The target is an IrrE N-terminal-like domain-containing protein from Bacillota.

Target sequence: MGDDIPKIVNRLIKKHGTNNPFDLCKCLGYTVLFCELPDCTNGFYQYVIRNNIIYINNDRSEREQHIICGHELGHGILHKKTNSIYLDTRTFFKTSTFETEADRFSAELLIREDVKNFEGLCIHRIAKILNVPERFVELKYQ

Starting nanobody, numbered sequentially along the chain: DVQLQASGGGSVQAGGSLRLSCVASQNLDDIPFMGWYRQVPGSQRERVALIFPGKIYYAGSVEGRFTISRDNAKNSIYLQMNNLKPEDSAVYYCRALLRGEYWGQGTQVTVSS

Structure prediction before any mutation:
């Protein structure tokens, strides 16, 4: 299951000419809404009446919102027509196959650099360079 | 195009109970995020209780005293408010997220000492 995610992401980027999750949402007809949500909630994905809708916590930084958008788009692509909620792992511990796959989708989308660019560097330094969570570095390069 | 009608507010003595209702104009199965907020004049609207797929959230100040629930057959969510305190006095609003953000009209809750 996880082995297909890099191929799916690569096809999307090639088809639409972008790895920006907001641009991809526009290309794919996804509605993206920024709204007030509890601090424990990063966002969620909703499929309703033939519409794909992504909700993003407006209390997150711009970079975090890109990460969240990629995660929710991952749900829309990989877990079609399923409503999902993305909890802030800093305040909740949550590990499901679906959430891990959505994180992997977002990591593949946002991290395009070859692992060879970071030879000899620890995960912490790679995450700092790429401005992503360490978990994303682990998912992309594991 | 979701319309929300809130009701059940009123006046009660401290320690009393009230039950708020919010009726949605669409099937609740299609509305994954609903909840209750409250506002005291001069303050920002604050979260009280929210219901999501697989998750219920309560503000710390109401946890253990308030219970949110939904009844899909009646297209309604409820807020059971027990052991009410004067600081719970506010206008209570229901909120839904469905292809947008929708609010009901408020219902006043007044708790006297």

Every structure and binding outcome here comes from prediction, and none has been measured.

The first candidate makes the swap R95Y in the nanobody's CDR3 and is predicted to bind more weakly than the starting design. A flexible, positively charged side chain gives way to a neutral aromatic ring. Neither version is placed on the target with any certainty, so the drop cannot be traced to a particular contact. The starting design remains the running best.

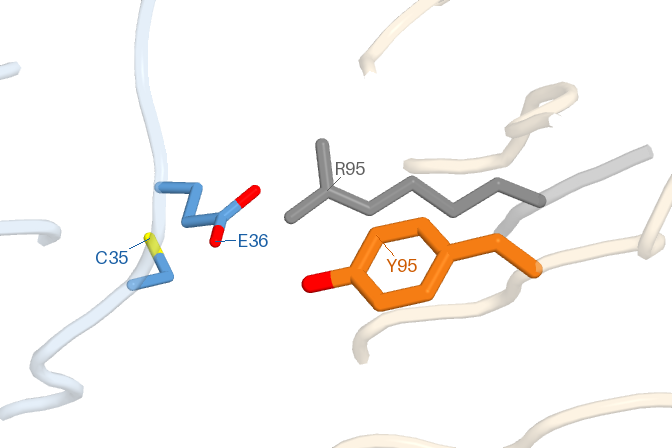
R95Y is shown near target Cys35 and Glu36, with the old side chain gray, the new one orange and the target's residues blue. Each close-up shows one of several predicted models, with close polar atoms joined by dashes; the description keeps to bonds found in a majority of the models.

The swap G54D, in CDR2, leaves predicted affinity about the same. Aspartate adds a negative charge and restricts a backbone that glycine leaves free to bend. The nanobody's position is uncertain before and after, so there are no dependable contacts to compare. Gly54 stays.

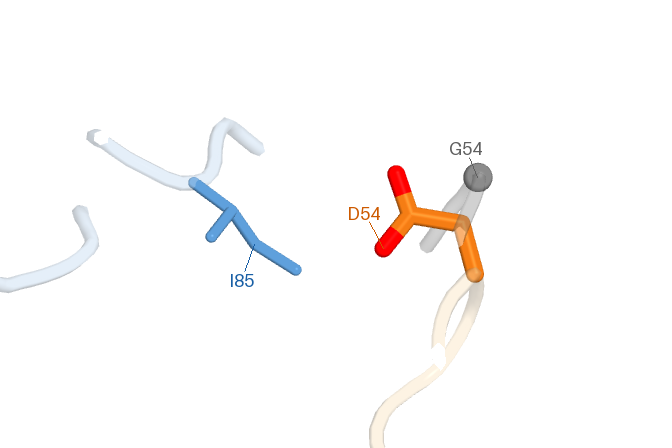
G54D is shown with target Ile85.

With L50P, also in CDR2, predicted affinity is again essentially unchanged. Proline shortens the hydrophobic side chain and removes a backbone hydrogen-bond donor. The new residue makes no consistent contact with the target, and the leucine has no reliable placement to compare it with. The swap is not carried forward.

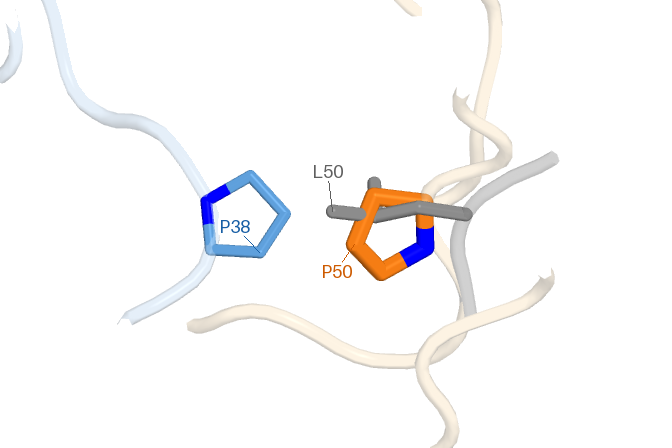
L50P is shown with target Pro38, the old binder overlaid on the new pose.

The next candidate combines R95Y+L97Y in CDR3, and its predicted affinity is lower than that of the running best. The binding arrangement remains unresolved. R95Y is already unfavorable alone, so this result says little about a tyrosine at 97, except that it does not rescue the pair.

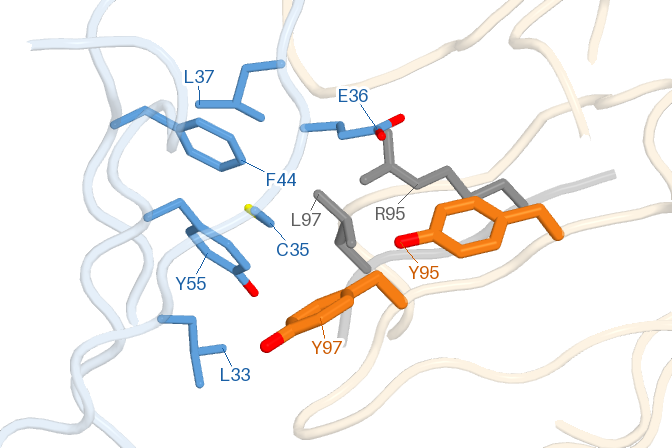
R95Y+L97Y is shown with target Leu33, Cys35, Glu36, Leu37, Phe44 and Tyr55.

Y57A, in CDR2, gives a nanobody that is predicted to bind more weakly. Alanine removes both the ring and the hydroxyl of tyrosine, leaving only a methyl group. A large side chain may be useful here, although neither model is certain enough to show what it would touch. Tyr57 is retained.

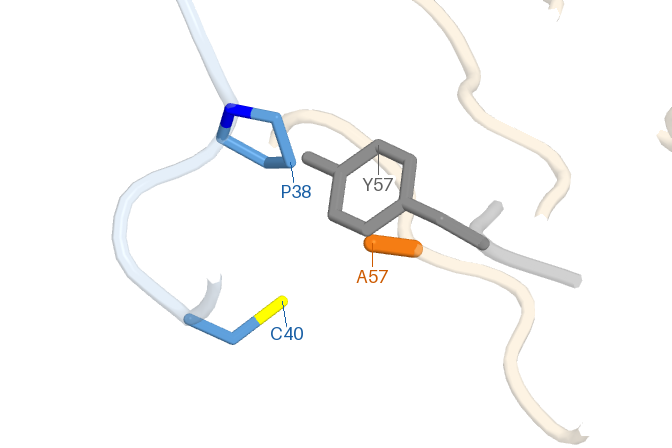
Y57A is shown with target Pro38 and Cys40.

For F33I+R95D, predicted affinity is lower. The CDR1 swap trades an aromatic ring for a smaller, branched side chain, while the CDR3 swap reverses a charge. With both made together and no dependable picture of the complex, the loss cannot be assigned to either one. Both are discarded.

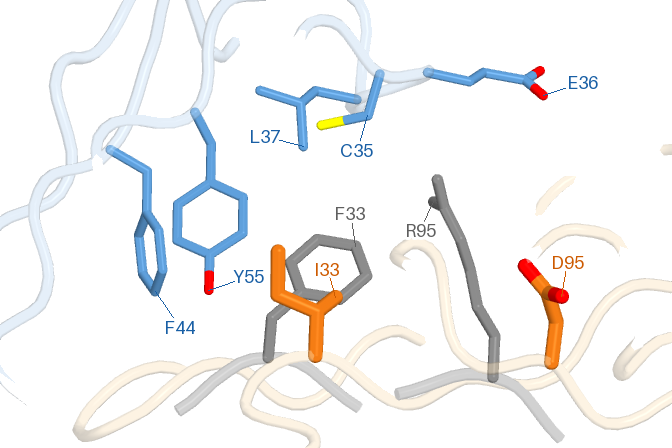
F33I+R95D is shown with target Cys35, Glu36, Leu37, Phe44 and Tyr55.

A candidate carrying L98R in CDR3 is predicted to bind more weakly than the running best. It puts a positive charge in place of a hydrophobic side chain, directly beside the nanobody's Arg99. Lost hydrophobic surface or crowded charges could be responsible, but the placement is too uncertain to test either idea. Leu98 stays.

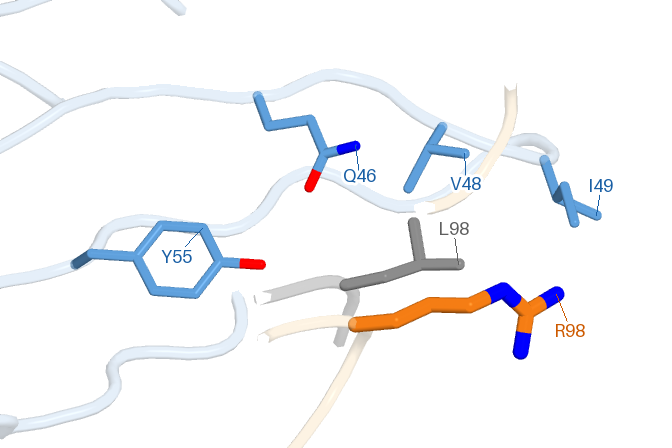
L98R is shown with target Gln46, Val48, Ile49 and Tyr55.

R95S returns to the base of CDR3, and predicted affinity is lower. Again there are no trustworthy contacts to read. Still, a small polar residue and a large aromatic one have each now fared worse than arginine, which suggests that its charge or its long, flexible reach matters more than bulk alone. Arg95 is kept.

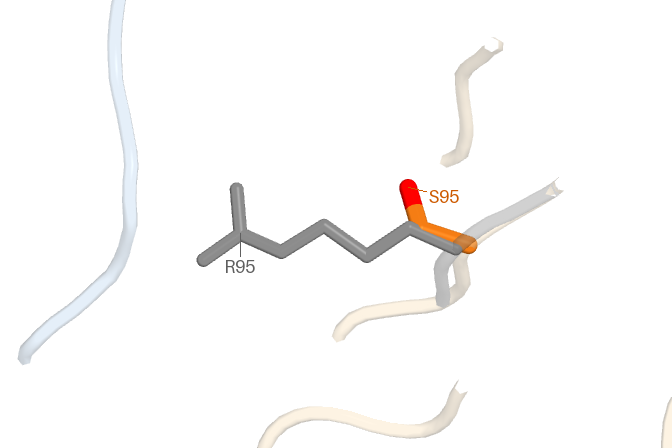
R95S is shown with the old binder overlaid on the new pose and no target residue close enough to draw.

The CDR3 pair L97R+G100A is predicted to bind more weakly. One swap replaces a hydrophobic residue with a charged one, and the other limits the loop's flexibility. Their effects cannot be separated, and the models still offer no settled interface. The running best is still the starting design.

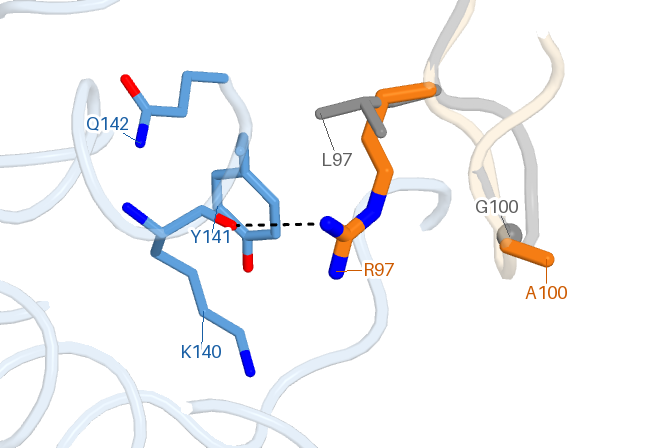
L97R+G100A is shown with target Lys140, Tyr141 and Gln142, the old binder overlaid on the new pose.

D30L+F52L changes CDR1 and CDR2 together, and this candidate is predicted to bind far more tightly. The nanobody now takes up a defined position on the target. Its Leu30 rests against target Val48 and forms a hydrogen bond through its backbone to target Gln46. Its Leu52 only grazes target Pro38 and Thr41.

Leucine is a more natural neighbor for valine than aspartate is, since covering a charged group with nonpolar surface costs it favorable interactions with water. The backbone hydrogen bond, by contrast, does not require leucine. It is tempting to credit position 30, but removing the ring at 52 could also be what lets the nanobody settle, and neither swap is tested alone. Both enter the new running best.

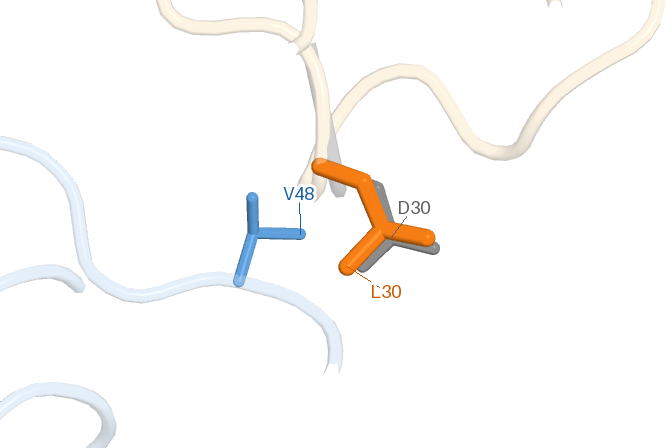
The D30L swap is shown with target Val48, the old binder overlaid on the new pose.

On that background, P53M in CDR2 makes predicted affinity higher. The proline touches only target Phe44. Methionine keeps that contact and extends to target Asn83, Ser84 and Ile85. Its long, flexible, nonpolar side chain can mold itself to an aromatic ring and a neighboring isoleucine, which plausibly accounts for some of the gain.

The surrounding contacts shift as well. The nanobody's Leu52 now lies against target Phe44, while its Tyr57 meets target Cys40 and hydrogen-bonds to target Thr41. In exchange, nanobody Lys55 leaves target Cys40, and framework Arg47 loses its close packing with target Glu36. The benefit may therefore reflect a reseating of CDR2 as well as the longer side chain. Met53 joins the running best.

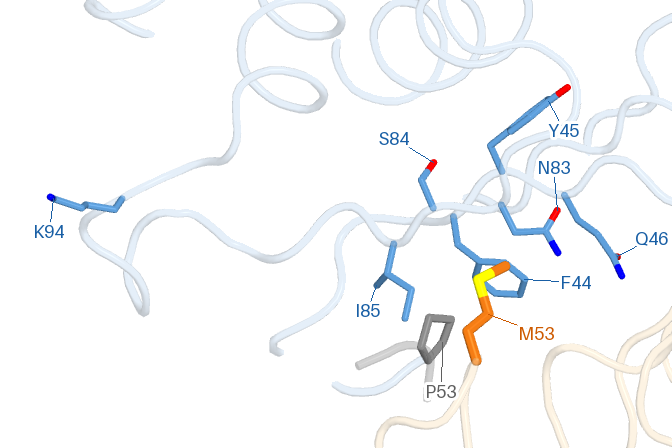
P53M is shown with target Phe44, Tyr45, Gln46, Asn83, Ser84, Ile85 and Lys94.

With R99G in CDR3, the nanobody is predicted to bind more tightly than the running best. Arg99 lies across target Val48 and Ile53, with its backbone hydrogen-bonded to target Tyr55. Glycine gives up the side-chain contacts but preserves that bond. Nearby, the nanobody's Leu97 gains contact with target Cys35, and its Leu98 loses contact with target Val48.

More contacts are lost than gained, so contacts alone do not explain the result. One possibility is that a charged side chain sits poorly on this hydrophobic patch. Another is that glycine lets the loop bend into a better fit around Leu97. Gly99 is carried into the running best.

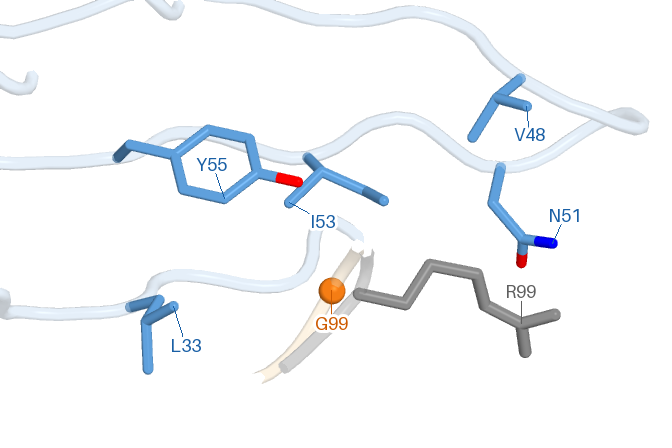
R99G is shown with target Leu33, Val48, Asn51, Ile53 and Tyr55.

Y57F, in CDR2, leaves predicted affinity about level with the running best. Phenylalanine sits against target Pro38 and Cys40 just as tyrosine does, but it lacks the hydroxyl and loses the hydrogen bond to target Thr41. That bond appears to add little, as often happens when polar groups can bond equally well to water. The running best keeps its tyrosine.

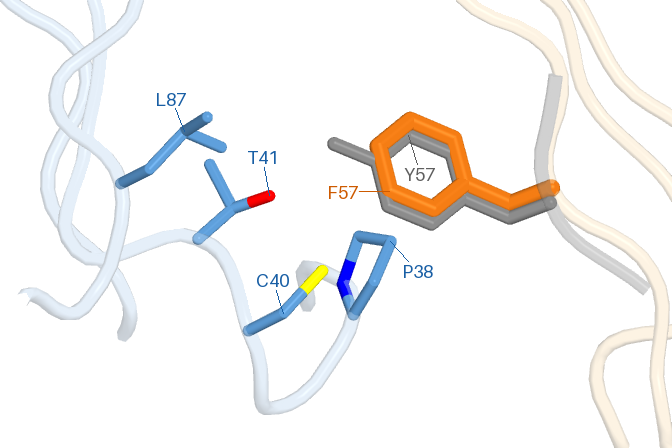
Y57F is shown with target Pro38, Cys40, Thr41 and Leu87.

The candidate with M53V+Y57L, both in CDR2, is predicted to bind more weakly. Where methionine spans target Phe44, Asn83, Ser84 and Ile85, the shorter valine only brushes Phe44. Leucine at 57 keeps the contact with target Pro38 but loses those with Cys40 and Thr41. Framework Arg47 also loses its hydrogen bond to the backbone of target Leu37.

Both new side chains are hydrophobic, so the likely problem is reach and shape. The pair does not reveal which swap costs more, and neither is adopted.

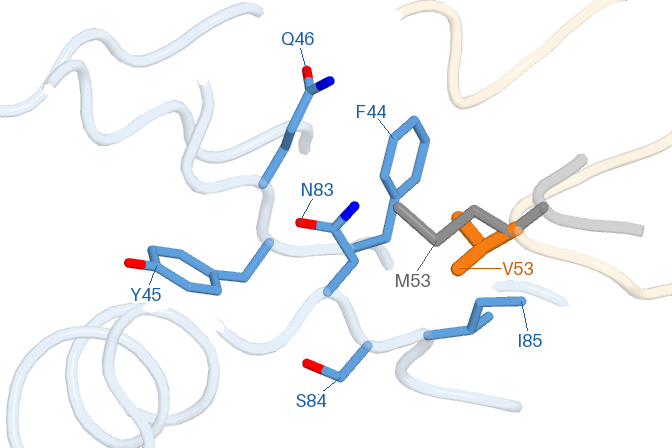
The M53V swap is shown with target Phe44, Tyr45, Gln46, Asn83, Ser84 and Ile85.

Y57W brings no appreciable change in predicted affinity. Tryptophan stays against target Pro38 while losing the contact with Cys40 and the hydrogen bond to Thr41. Elsewhere, the nanobody's framework Tyr37 no longer packs against target Glu36. Since all three aromatic residues perform similarly, a broad ring over Pro38 may be the main requirement at 57. The swap is not kept.

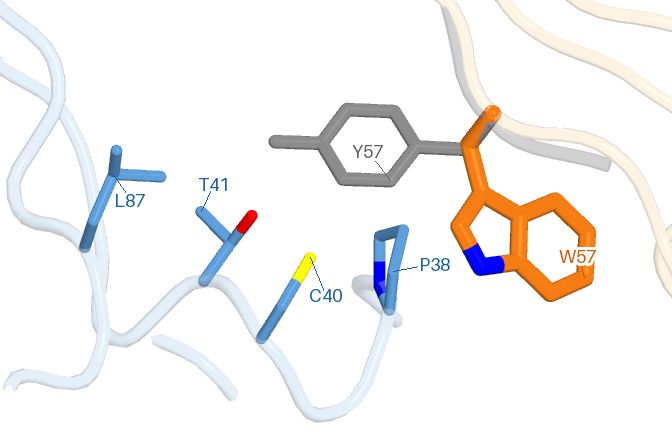
Y57W is shown with target Pro38, Cys40, Thr41 and Leu87.

The best design overall carries D30L+F52L+P53M+R99G. It is predicted to bind far more tightly than the starting nanobody, and its interface is modelled with confidence.

Final sequence: DVQLQASGGGSVQAGGSLRLSCVASQNLDLIPFMGWYRQVPGSQRERVALILMGKIYYAGSVEGRFTISRDNAKNSIYLQMNNLKPEDSAVYYCRALLGGEYWGQGTQVTVSS

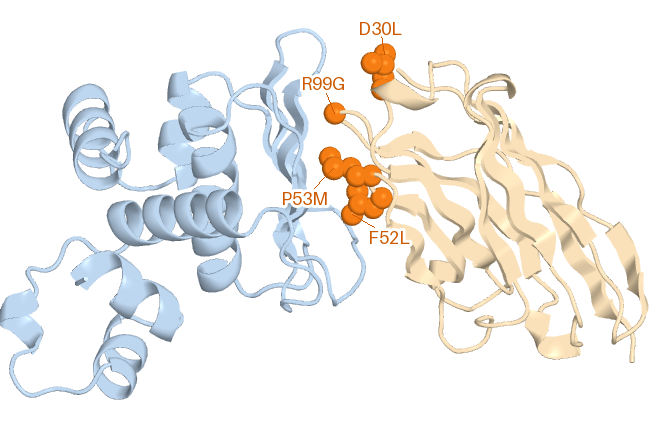
The whole final complex is shown with the target pale blue, the binder pale orange and the side chains that differ from the start as orange spheres.

The predictions favor a binder that covers the target's hydrophobic strand surface around Phe44. The nanobody's Pro32, Leu52, Met53 and Leu97 all converge on that ring. Position 53 appears to need a long nonpolar side chain that also reaches target Asn83 through Ile85, and Leu97 extends the covered area to target Cys35 and Tyr55. Leucines at 30 and 52 are favored as a pair, meeting target Val48 and Ile85 respectively. At 99, glycine is preferred to arginine, and the backbone alone supplies the hydrogen bond to target Tyr55.

Along the target loop from Glu36 to Thr41, the predictions favor positive charge alongside nonpolar packing. The nanobody's Arg95 and framework Arg47 form salt bridges with target Glu36, and its Tyr37 adds a hydrogen bond. This may explain why every candidate that replaces Arg95 fares worse, although those comparisons involve uncertain poses. Nanobody Phe33 covers target Leu37, while Leu50 and Tyr57 meet target Pro38. An aromatic ring suits position 57, with the hydroxyl apparently optional.

The predictions argue against replacing Arg95, cutting 57 back to alanine, shrinking 53 and 57 together, and placing arginine at 98 or 99. They favor positive charge where target Glu36 can pair with it, and uncharged residues of suitable reach across the hydrophobic surface.